# Reshaping a minibinder for a bacterial MoaD/ThiS family protein

The surface this binder covers on its target, a bacterial MoaD/ThiS family protein, takes in two short helical stretches, the end of a strand and neighbouring loops. It mixes nonpolar side chains with arginines and exposed backbone. The binder, 94 residues long, meets it with helices 1 and 4.

Target: MSVSIHIPTALRPYADRQATVEAEGGDVAELLQHLVQSHPQLRPHLFTADGQLRSFVNVYVNDEDIRYTGSERTPVKPSDTLSIIPSIAGGCCAGRCCGSHRL

Starting binder: SPEMREQLTFLRTNLAALRSMLGGAGASQEVLDEVQELIDIVDEGRRNGMTESIRTRIRAQADRVREVFQKEPHPKDIADRMDFLHTFAQAIAN

Predicted starting complex, target first:
């Protein structure tokens, strides 16, 4: 069971230059672990040395912030799309992936 | 390359945000100055391309910023952002 994960432009060199990567898992935590196992260079950008997801790395499932749906335990389905957005200042870091599809 | 320019722009934007957060949190002038120096080197890379000289300077200055940052206490939220930006800078300059 695979789910599409959208990779922000700044991190794509660490995901073999792919905008979207397929990962397996039933919730966000499992998907992220599978992602970084497949692409080890993503791990230090997404997680602290303690193994915790960085607080400013926002994760969206179908354009909804997982903080409103169950955080890392948010269940996901193959029809869902997960987006990873690191945002130091709380806004969109790259522009394109955050603003273009809400209409 | 377009990807490198986007990565440098991302780094520059987030370093500026970090510097602003540090200033608002009362960080020392030494920390603020070292972050600004890294911003300036990144801007040089954006203008001139990522030469080996610029890569070496980014790596060294990122380490310097981290070193100076660790000499004083910072909120955990800011420290996590600094750790990320140090990691990102090292990766793109490698």
């Amino acid at each position: 069971m695979s789910v599409s994960i959208h990779i922000p432009t700044a991190l794509r060199p660490y995901a073999d230059r792919q905008a979207t990567v397929e990962a397996e898992g039933g919730d966000v935590a499992e998907l992220l672990q599978h992602l970084v196992q497949s692409h080890p260079q993503l791990r230090p950008h997404l997680f602290t040395a303690d193994g915790q997801l960085r607080s400013f790395v926002n994760v969206y499932v179908n354009d909804e912030d997982i903080r409103y749906t169950g955080s890392e335990r948010t269940p996901v389905k193959p029809s869902d799309t997960l987006s990873i957005i690191p945002s130091i200042a709380g806004g969109c870091c790259a522009g394109r992936c955050c603003g273009s599809h809400r209409l | 390359s377009p990807e490198m320019r986007e990565q440098l722009t991302f780094l520059r934007t987030n370093l500026a945000a970090l510097r602003s957060m540090l200033g608002g949190a009362g960080a020392s002038q030494e920390v603020l100055d070292e972050v600004q120096e890294l911003i300036d080197i990144v801007d040089e890379g954006r203008r001139n391309g990522m030469t080996e000289s610029i890569r070496t300077r980014i790596r060294a200055q990122a380490d310097r910023v981290r070193e100076v940052f660790q000499k004083e206490p910072h909120p955990k939220d800011i420290a996590d952002r600094m750790d990320f930006l140090h990691t990102f800078a090292q990766a793109i300059a490698n």

Every structure and binding effect here comes from computation, and nothing has been measured. Each step applies one or more swaps to the running best, initially the starting binder.

## Step 1: M21I

Binder M21, in helix 1, only grazes target I88. With M21I in place, the binder is predicted to far outperform the starting design, and it becomes the running best.

Isoleucine brushes target I88 and A89. A compact, branched side chain may suit this nonpolar edge, though such light contacts hardly explain so large a gain.

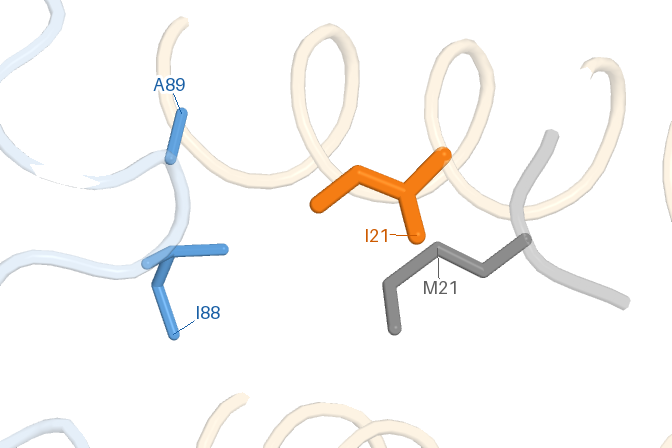
M21I beside target I88 and A89, with the old side chain gray, the new one orange and target residues blue. Only one of the repeated predictions is pictured each time, with dashes for its possible hydrogen bonds; the description keeps to bonds found in a majority of the models.

## Step 2: G24N/R81F/T87I

Binder G24 has no lasting target contact. In helix 4, R81 rests against target F56 and I88 and hydrogen-bonds to the I88 backbone, while T87 lies on target P44. The variant's predicted engagement fades, so it is set aside.

F81 keeps the packing but cannot form the hydrogen bond, I87 touches only lightly, and N24 stays clear. Binder N14 and D80 also lose contacts. Losing the polar tip at 81 may contribute, but the swaps cannot be separated.

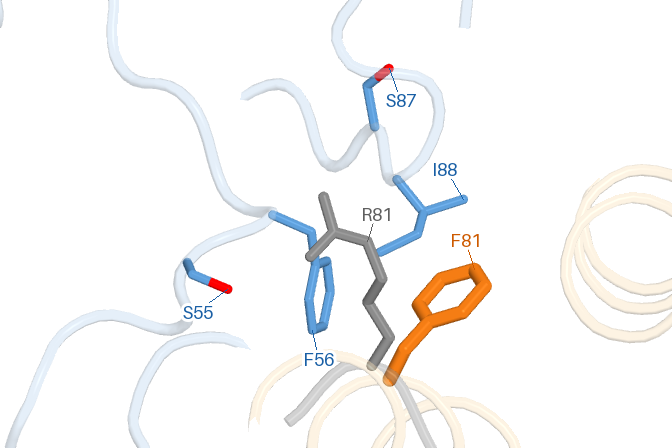
R81F near target S55, F56, S87 and I88.

## Step 3: I21M/F84I

Binder I21 skims target I88 and A89, and F84, in helix 4, nestles against target H45, R54 and F56. In this binder, I21M/F84I sharply reduces predicted binding and is dropped.

The model finds no reliable docked arrangement. Since the starting binder docks with M21, suspicion falls on F84I: isoleucine probably cannot span the surface that the flat ring covers.

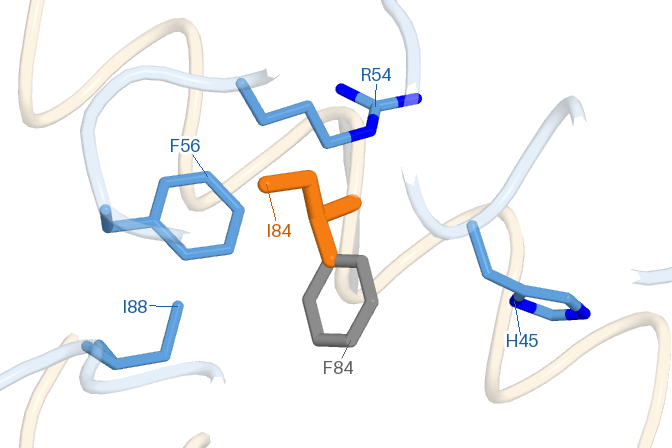
F84I overlaid on the earlier design's pose, with target H45, R54, F56 and I88.

## Step 4: F10P/D80Q

Binder F10, in helix 1, covers target A10 and P86. D80, in helix 4, packs against target R54 and F56, forms a salt bridge with R54 and hydrogen-bonds to the S55 backbone. With F10P/D80Q in place, the binder is predicted to fall far below the running best, which stays.

Its placement becomes uncertain. Proline tends to disrupt helices and glutamine lacks the charge for a salt bridge, so either could be responsible.

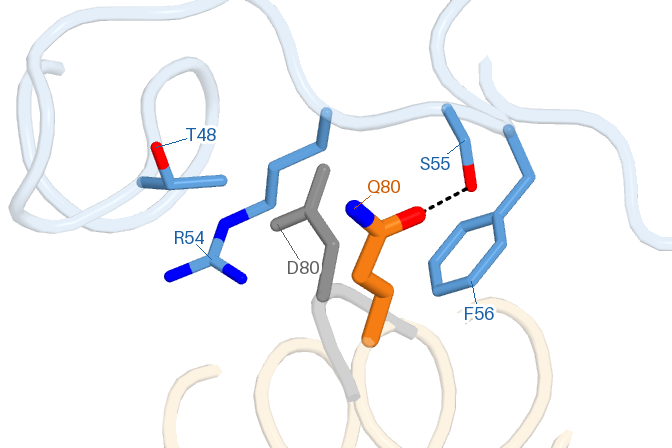
D80Q near target T48, R54, S55 and F56.

## Step 5: Q7R/F10L

Binder Q7, in helix 1, lies against target A10 and P13 and hydrogen-bonds to Y14 and the A10 backbone. One turn along, F10 covers target A10 and P86. The variant's engagement likely fades steeply, and it is discarded.

No convincing complex emerges. Arginine may fit glutamine's hydrogen-bond geometry poorly, and leucine offers less surface than phenylalanine.

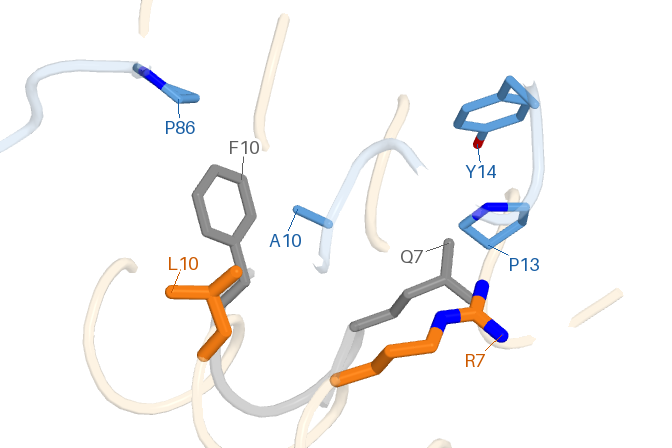
Q7R and F10L among target A10, P13, Y14 and P86.

## Step 6: R81K/T87I

Binder R81 lies along target F56 and I88, bonding to the latter's backbone, and T87 touches target P44. In this binder, R81K/T87I boosts predicted binding, and both swaps are carried forward.

K81 keeps the packing, though the hydrogen bond is absent from this model. I87 rests on target P44 and H45, plausibly adding nonpolar coverage. T87I also appeared in the weaker step 2 variant, so its company seems to matter.

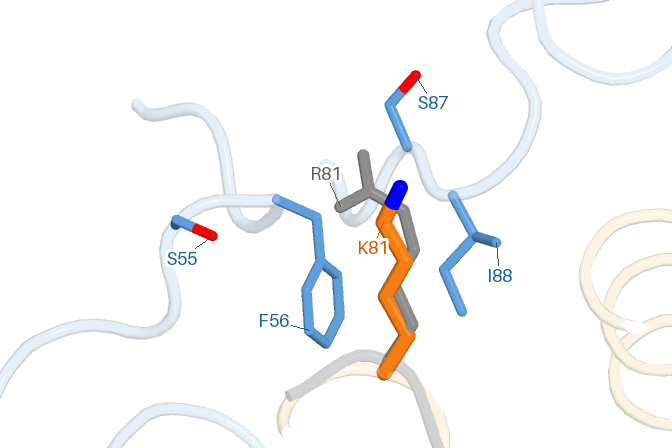
R81K near target S55, F56, S87 and I88.

## Step 7: E37R

Binder E37, in helix 2, makes no steady contact with the target. With E37R in place, the binder is predicted to roughly match the running best, which is retained.

Arginine makes none either, probably explaining why the charge reversal matters little.

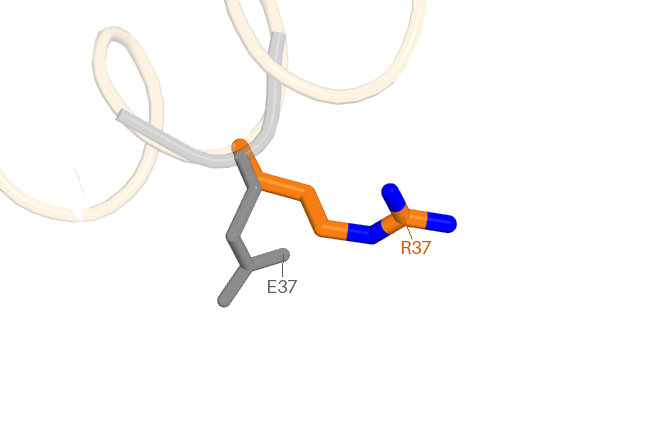
E37R, with no target residue close enough to draw.

## Step 8: V42A/A91S/I92A

Binder V42, in helix 2, is off the interface. Near the end of helix 4, A91 sits against target Y14, which I92 just brushes. The variant's engagement likely intensifies, making it the new running best.

S91 and A92 touch target Y14 much as their predecessors did, and A42 remains clear. Binder Q7 stops packing against target A10. These contacts do not account for the gain, and no single swap can claim it.

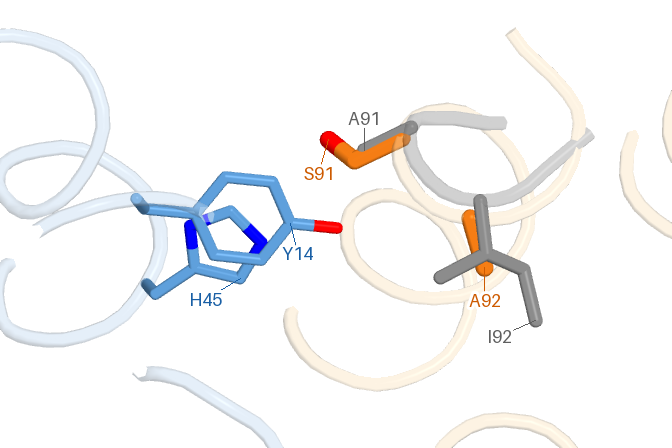
A91S and I92A near target Y14 and H45.

## Step 9: D80E/F84I

Binder D80 pairs with target R54 and bonds to the backbone of R54 and S55, while F84 fits against target H45, R54 and F56. In this binder, D80E/F84I greatly reduces predicted binding and is not kept.

The docking is again unreliable. Glutamate preserves the charge but may overreach, and F84I, already suspect from step 3, could suffice alone.

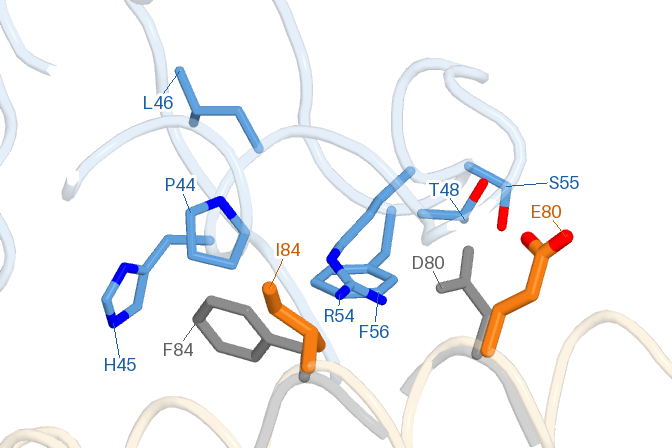
D80E and F84I overlaid on the earlier design's pose, near target H45, R54, S55 and F56.

## Step 10: I87W

Binder I87 leans on target P44 and H45. With I87W in place, the binder is predicted to underperform the running best by a wide margin, so isoleucine stays.

Tryptophan keeps target P44 but loses H45. Its large, rigid rings probably cannot settle against both.

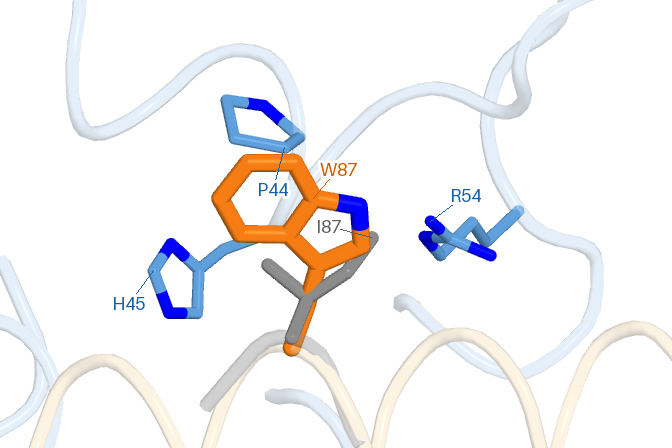
I87W beside target P44, H45 and R54.

## Step 11: D80W/F84E/I87N

Along binder helix 4, D80 engages target R54, S55 and F56, F84 meets H45, R54 and F56, and I87 covers P44 and H45. The variant's expected engagement drops drastically, leaving the running best unchanged.

No dependable binding position is found. The swaps put bulk where a small acid was and polar groups where nonpolar ones packed, and any of them could be damaging.

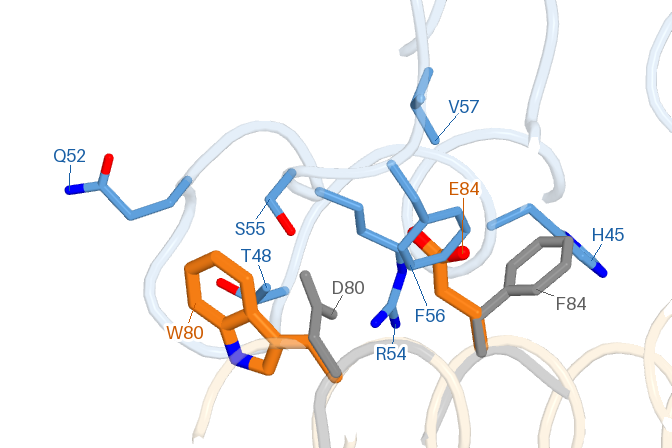
D80W and F84E overlaid on the earlier design's pose, near target H45, R54, S55 and F56.

## Step 12: D80W

Binder D80, the salt-bridge partner of target R54, now changes alone. In this binder, D80W severely reduces predicted binding and is rejected.

This swap is enough to leave the docking uncertain. Tryptophan cannot pair with the arginine's charge and probably crowds the target loop.

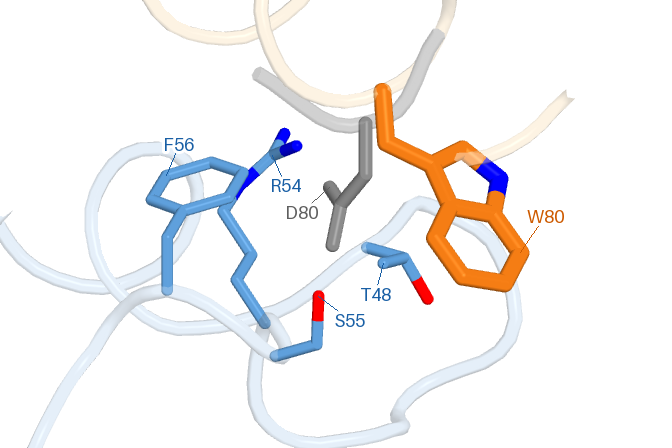
D80W near target T48, R54, S55 and F56.

## Step 13: D83K/F88Y

In helix 4, binder D83 also forms a salt bridge with target R54, and F88 packs against target A10, L11 and H45. With D83K/F88Y in place, the binder is predicted to underperform the running best and is set aside.

K83 only grazes R54, whose charge it shares, and binder D80 loses its backbone bonds. Y88 gains a bond to the target A10 backbone but trades L11 for Y14. Binder E3 and N14 gain contacts too, apparently without offsetting the losses.

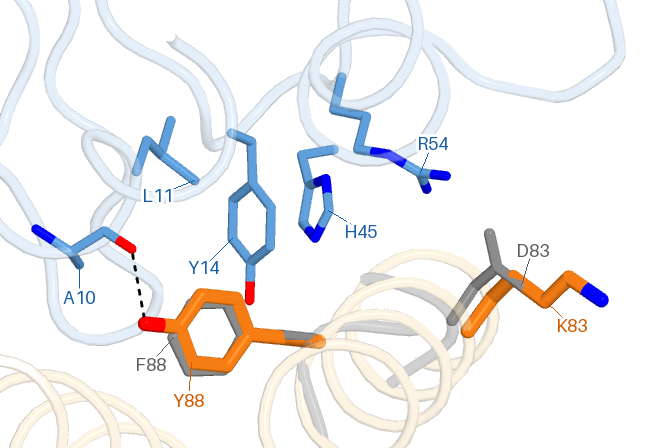
D83K and F88Y among target A10, L11, Y14, H45 and R54.

## Step 14: N14V/K81S

Binder N14, in helix 1, touches target I88, as does K81, which also reaches target F56 and, in the current model, bonds to the I88 backbone. The variant's engagement likely weakens greatly, and neither swap is kept.

The complex cannot be placed with confidence. Serine is probably too short to replace lysine, and valine may also disturb the fit around target I88.

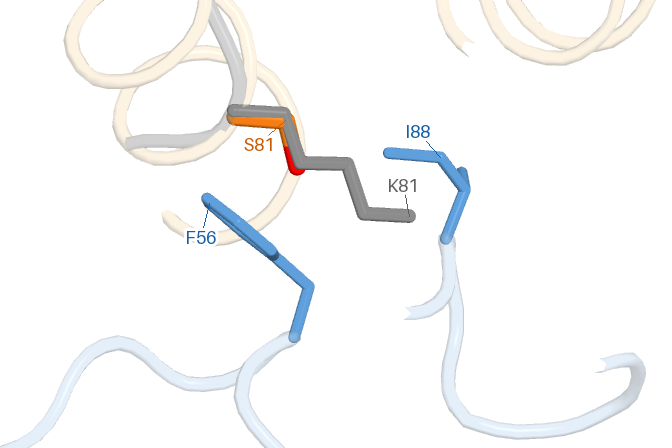
K81S beside target F56 and I88.

## Step 15: D63E/F88H

Binder D63, in helix 3, lies away from the interface, whereas F88 meets target A10, L11 and H45. In this binder, D63E/F88H cuts predicted binding heavily and is discarded.

E63 stays clear, and H88 retains only target A10. Binder F84 picks up target P86, but Q7 and D80 each lose hydrogen bonding. The smaller, more polar ring is the likelier cause, though it is not tested alone.

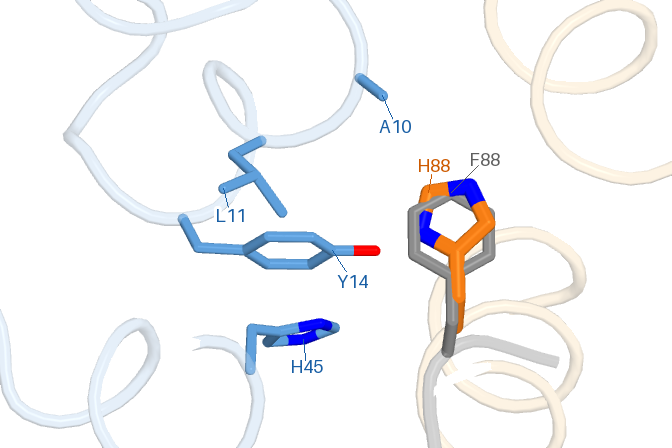
F88H among target A10, L11, Y14 and H45.

## Step 16: E3M/F10L/D80A

In helix 1, binder E3 touches target P13 and forms a salt bridge with R17, and F10 covers target A10 and P86. Binder D80 holds the target's R54 loop. With E3M/F10L/D80A in place, the binder is predicted to trail the running best by far and is dropped.

No credible docking remains. Both acids and an aromatic ring disappear together, so the blame cannot be apportioned.

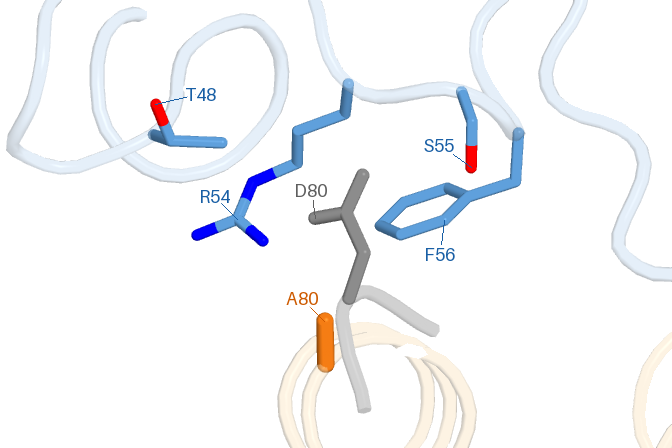
D80A near target T48, R54, S55 and F56.

## The resulting design

The overall best is the step 8 variant, carrying M21I/V42A/R81K/T87I/A91S/I92A. It is predicted to bind far better than the start, with a confidently modelled interface.

Final binder: SPEMREQLTFLRTNLAALRSILGGAGASQEVLDEVQELIDIADEGRRNGMTESIRTRIRAQADRVREVFQKEPHPKDIADKMDFLHIFAQSAAN

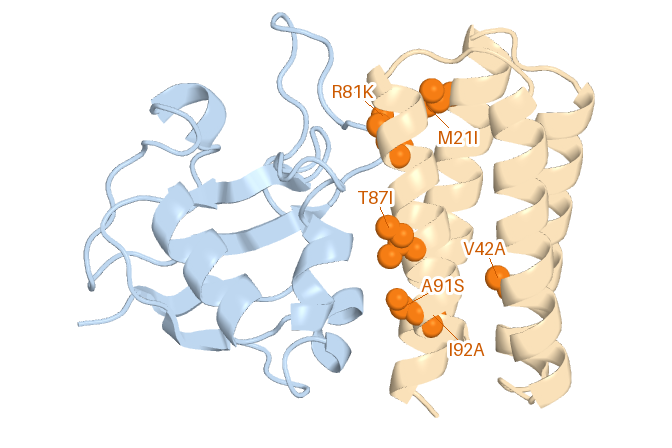
The final complex, with the target pale blue, the binder pale orange and side chains that differ from the start as orange spheres.

## What this target wants

The predictions favor acids facing target R54: aspartate at binder 80, which also bonds to the loop backbone, and at 83. They favor phenylalanine at binder 84, against target H45, R54 and F56, and at 10 and 88, around target A10. Binder Q7 and E3 add polar links to target Y14 and R17. Most of this evidence comes from combined swaps, so individual contributions remain uncertain.

Around this core, the predictions favor isoleucine at binder 21 and 87, a long, positively charged side chain at 81 along target F56 and I88, and small residues at 91 and 92. They argue against tryptophan at 80 or 87 and, less directly, against replacing the phenylalanines with smaller or more polar residues or placing a positive charge at 83.